Biochemist: The target is the alkyl hydroperoxide reductase AhpD from Photobacterium: MSVIDDQIALLSSLLTKQTDLTNDNLVYATWAAALNSQSKYVVENISKQIKRPDVDTLQDIEYAISRMGVTNPYFIARQFVDIKQGGSLNSLHFQPLHALNIKNETAYHYACVVVSLMNGGHMCLASHVNSLLERNETEQSIDAAMRLAAVCCSLSKRTFIDDILNNNH

The starting nanobody, numbered sequentially like the target, is: QVQLVESGGGLVQPGGSLRLSCAASRSLNLFIEGGWYRQAPGKERESVASHYILGFIKYADSVKGRFTISRDNAKNTVYLQMNSLKPEDTAVYYCTTFLLDTEEESWGQGTQVTVSS

Structural biologist: All structures and binding effects here are computed predictions, not measurements.

Biochemist: What does E to M at position 103, in the binder's CDR3, do?

Structural biologist: Predicted affinity falls. E103 forms a salt bridge with target R67 and a hydrogen bond with Y108. Methionine can make neither, though the mutant has no reliable pose to confirm that explanation.

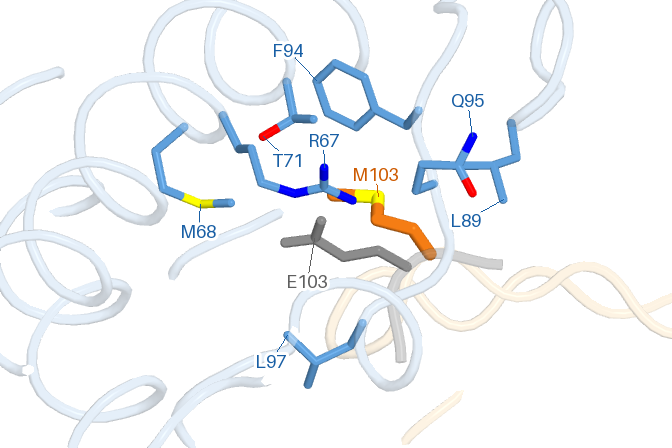
E to M at position 103 near target R67, T71 and F94, with the old side chain gray, the new one orange and target residues blue. These views use one predicted model apiece and draw its polar contacts as dashes; some don't hold up in repeat predictions, and the text doesn't count them.

Biochemist: Back on the starting design, what about L to W at position 54, L to H at 100 and E to Q at 105?

Structural biologist: This is predicted to bind worse. Originally, L54 in CDR2 lies against target H122 and M123, L100 against C124, S127 and H128, and E105 hydrogen-bonds to S88. The mutant's placement is too uncertain to show what replaces those contacts.

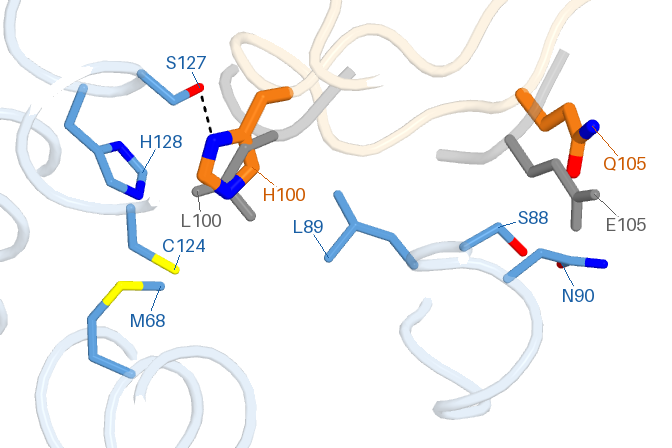
L to H at position 100 and E to Q at 105, near target S88, C124 and H128.

Biochemist: And E to I at position 33, L to E at 100 and E to M at 103?

Structural biologist: Predicted affinity rises sharply, making this the best design so far. In CDR1, I33 gives up a salt bridge with target R78 but still touches F75. E100 hydrogen-bonds to target T71, S127 and H128, suggesting that leucine left polar partners unsatisfied. M103 rests against target R67, T71 and F94. That mutation is unfavorable alone, so it either depends on its companions or is outweighed by them.

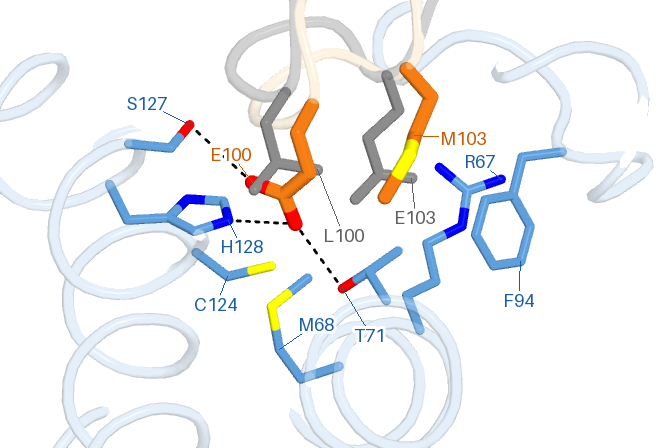
L to E at position 100 and E to M at 103, near target R67, T71, S127 and H128.

Biochemist: From there, I to S at position 33, Y to W at 52 and K to R at 58?

Structural biologist: The result is inferior by the score. S33 loses target F75. In CDR2, W52 lacks tyrosine's hydrogen bond to the target R78 backbone, and residue 58 keeps its bond to the Q79 backbone but loses those to R78 and V81. Any of these losses could matter.

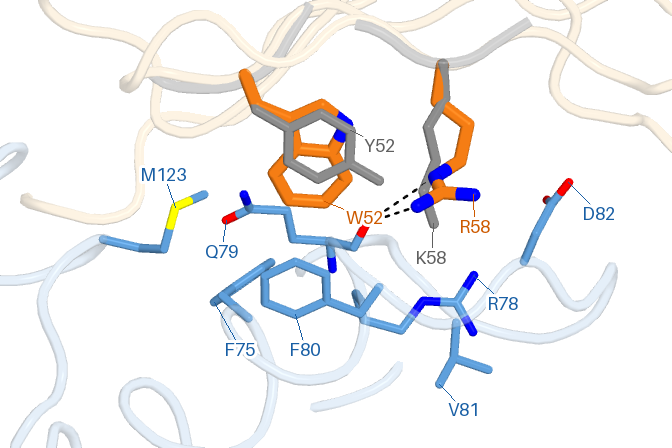
K to R at position 58 and Y to W at 52, near target R78, Q79 and V81.

Biochemist: How about D to G at position 101 with E to D at 104?

Structural biologist: The predicted effect is negative. Glycine drops aspartate's hydrogen bond to target S131, and the shorter D104 only grazes P96, where glutamate sat snugly. Binder E100 also loses its bond to target S127, perhaps because glycine loosens the loop.

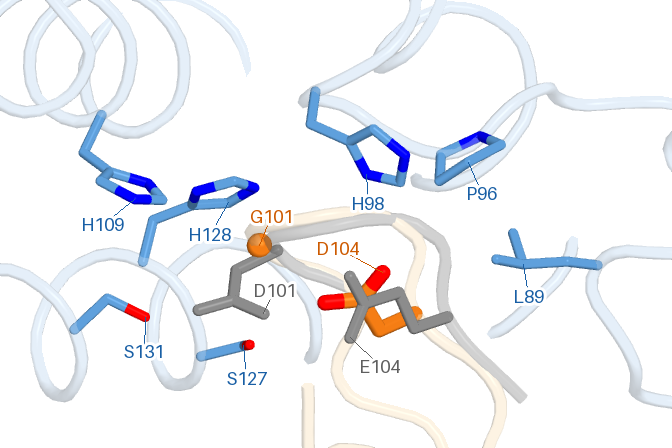
D to G at position 101 and E to D at 104, near target P96, H109 and S131.

Biochemist: And D to A at position 101 alone?

Structural biologist: Predicted affinity rises, and this becomes the best design so far. Alanine also gives up target S131, but its backbone hydrogen-bonds to S127, and binder E105 gains a bond to target S88. The aspartate seems dispensable, and alanine may hold the loop more firmly than glycine.

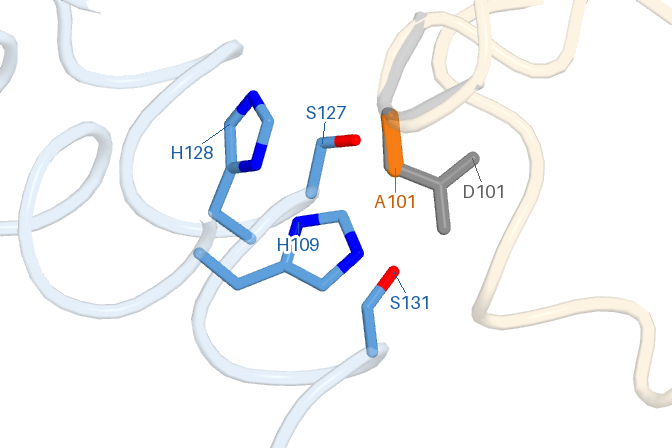
D to A at position 101, near target H109, S127 and S131.

Biochemist: What happens in CDR1 with N to S at position 29, I to L at 32 and G to V at 34?

Structural biologist: The score is essentially unchanged, so they are not kept. S29 preserves the backbone hydrogen bond to target N130. L32 still covers target F75 and M123, though not C124, and position 34 makes no lasting contact either way.

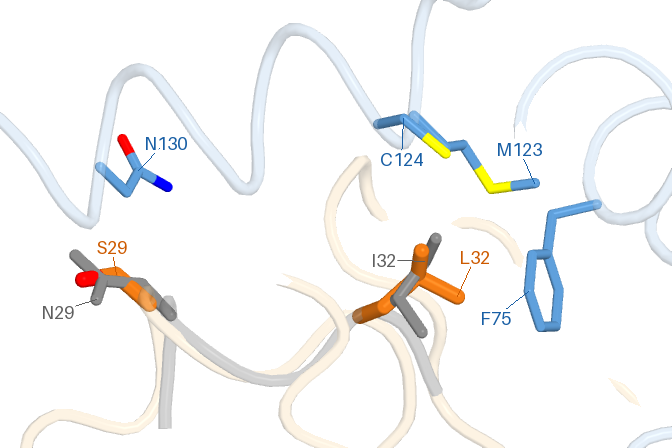
I to L at position 32 and N to S at 29, near target F75, M123 and N130.

Biochemist: Next, R to Y at position 26, I to W at 33 and M to Q at 103?

Structural biologist: This is predicted to bind far worse. Y26 forfeits the salt bridge with target E134, and W33 adds bulk at F75 without new partners. Q103 hydrogen-bonds to target R67 but leaves T71. Binder K58 also loses its salt bridge with target D82. Lost charge pairing is plausibly to blame, but no mutation is isolated.

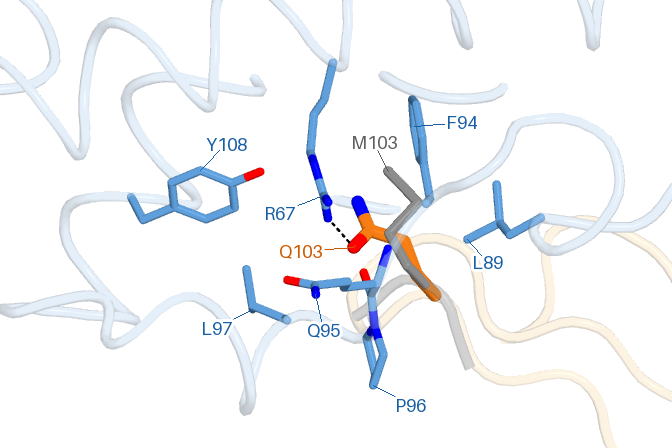
M to Q at position 103, near target R67, L89 and F94.

Biochemist: What about N to S at position 29 with F to G at 56?

Structural biologist: The predicted effect is neutral. The backbone bond to target N130 survives, while removing the CDR2 phenyl ring leaves little contact with target Q79.

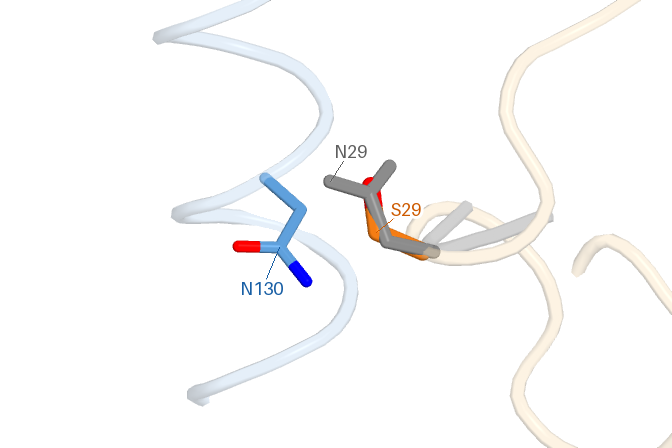
N to S at position 29, beside target N130.

Biochemist: And N to S at position 29 by itself?

Structural biologist: Predicted affinity holds level. Both residues reach target N130 through their backbone, which probably makes the side chain secondary.

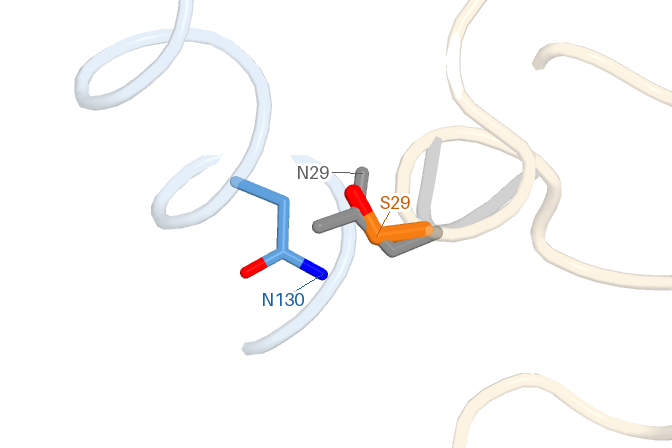
N to S at position 29, with target N130.

Biochemist: Then F to G at position 56 by itself?

Structural biologist: It scores about the same, so the ring's contact with target Q79 appears to contribute little. Binder N29 and F56 both stay.

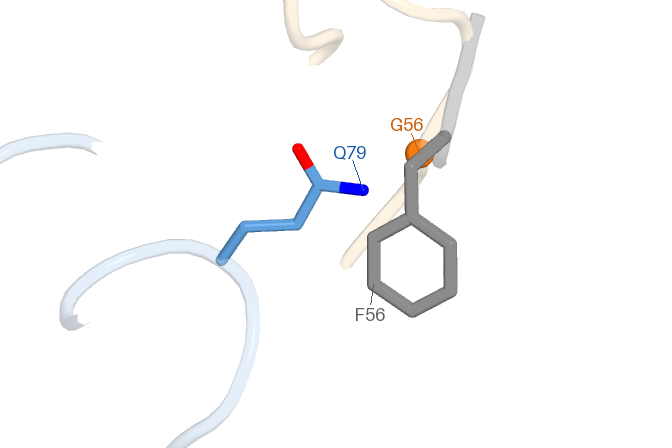
F to G at position 56, beside target Q79.

Biochemist: How do N to Q at position 29, I to M at 33 and L to Y at 54 fare?

Structural biologist: Predicted affinity falls. Q29 and M33 retain target N130 and F75, and Y54 even adds contact with A126 and a hydrogen bond to the H122 backbone. Binder A101 loses its bond to target S127, but the contacts don't clearly explain the decline.

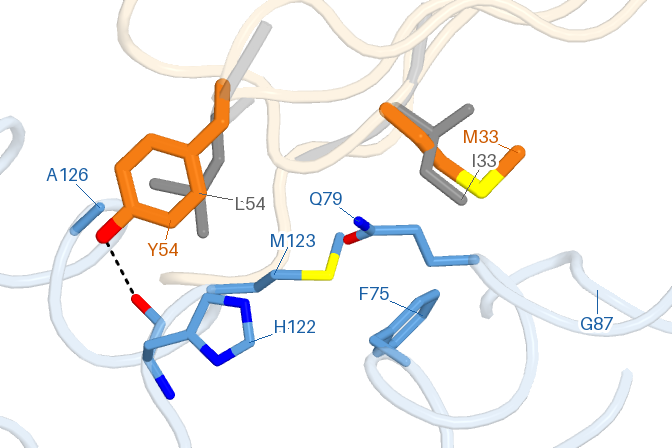
L to Y at position 54 and I to M at 33, near target F75, H122 and A126.

Biochemist: What does E to T at position 100 do?

Structural biologist: The predicted effect is strongly negative. The hydrogen bonds to target T71, S127 and H128 vanish, leaving only contact with F75. Threonine is polar, but probably too short to reach the partners of glutamate's carboxylate.

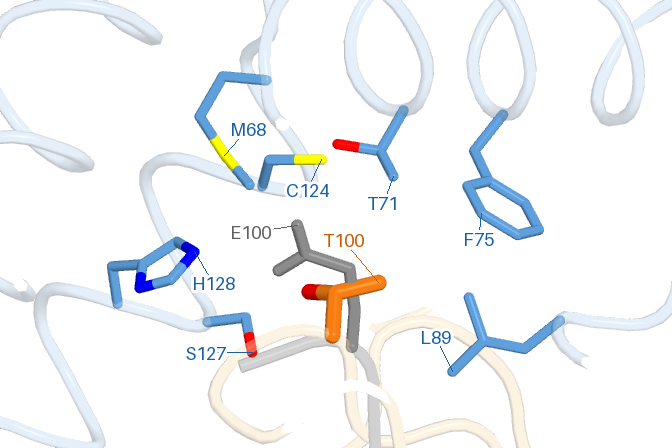
E to T at position 100, near target T71, F75, S127 and H128.

Biochemist: And next door, L to N at position 99?

Structural biologist: Predicted affinity drops steeply. Both residues only brush target L89, so direct contact doesn't explain it. However, binder R26 and N29 lose their links to target E134 and N130. A greasy residue 99 may support the arrangement of the binder's loops.

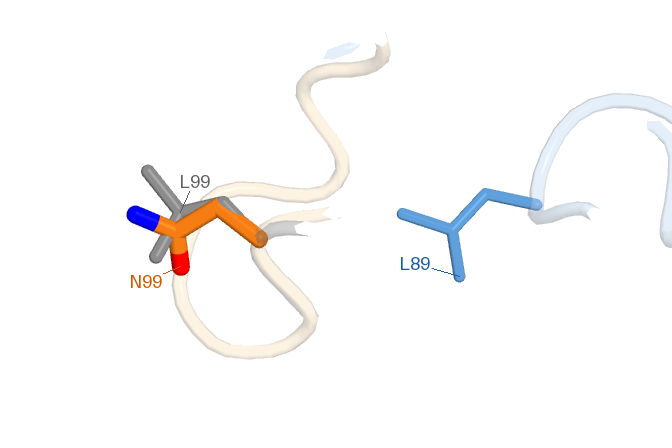
L to N at position 99, beside target L89.

Biochemist: What about Y to H at position 52 with L to F at 54?

Structural biologist: That is far inferior by the score. F54 keeps target H122 and M123 and adds A126. The smaller H52 keeps M123 but loses Q79, against which binder K58 also stops packing. A weaker hold there may be responsible, though the bulkier F54 could share the blame.

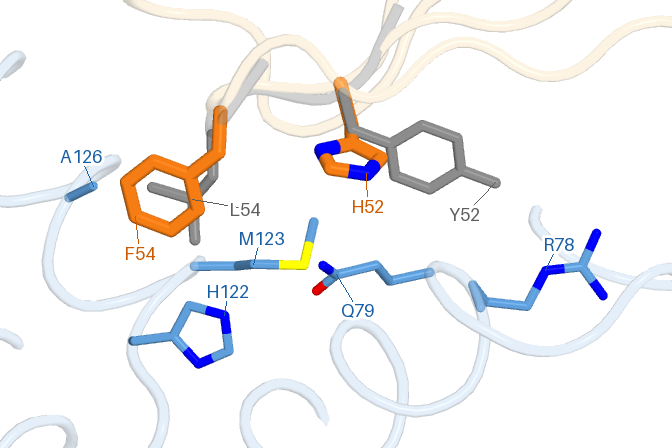
L to F at position 54 and Y to H at 52, near target Q79, H122 and M123.

Biochemist: And F to E at position 98 with L to M at 99?

Structural biologist: This is predicted to bind better, and both are kept. F98 lay against target S88 and L89. E98 still touches L89, hydrogen-bonds to its backbone and forms a salt bridge with R78, which lost its binder partner E33 earlier. M99 stays hydrophobic and only skims target L89. The charge pair is a plausible source of the gain, but the mutations are untested separately.

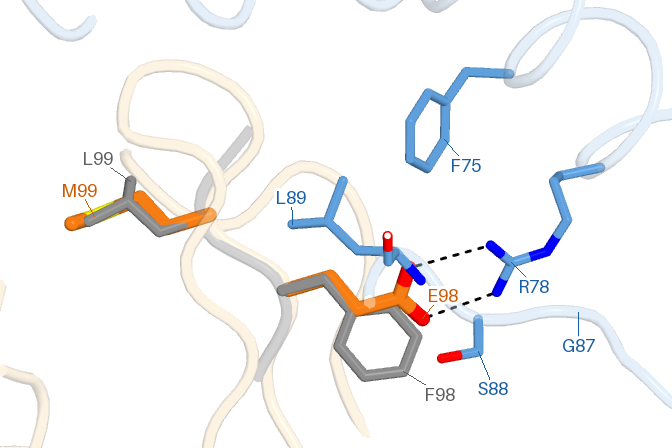
F to E at position 98 and L to M at 99, near target R78, S88 and L89.

Biochemist: Which design is best overall?

Structural biologist: That last round's, which is predicted to bind far better than the start, with a confidently modelled interface: QVQLVESGGGLVQPGGSLRLSCAASRSLNLFIIGGWYRQAPGKERESVASHYILGFIKYADSVKGRFTISRDNAKNTVYLQMNSLKPEDTAVYYCTTEMEATMEESWGQGTQVTVSS

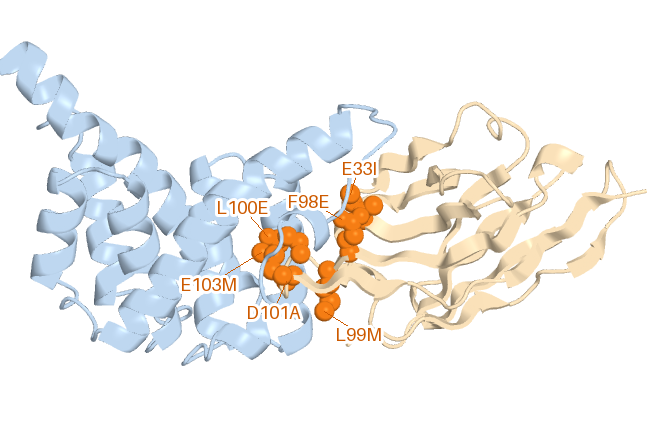
The whole final complex, with the target pale blue, the binder pale orange and side chains differing from the start as orange spheres.

Biochemist: So what does this target want from a binder?

Structural biologist: The predictions favor glutamate at binder position 100, reaching target T71, S127 and H128, with alanine at 101 and a hydrophobic residue at 99. The best design also sets aliphatic side chains at 32, 33, 53 and 54 against the target's F75 and M123 patch, Y52 along target R78 and Q79, and M103 against target F94. Its binder residues R26, K58 and E98 pair with target E134, D82 and R78, respectively. Those features are less firmly established individually, while binder positions 29 and 56 tolerate smaller residues.

The predictions argue against threonine at 100, asparagine at 99 and methionine at 103 without its accompanying mutations. Aromatics at 54 and replacements for Y52 also warrant caution, although they appear only in combinations.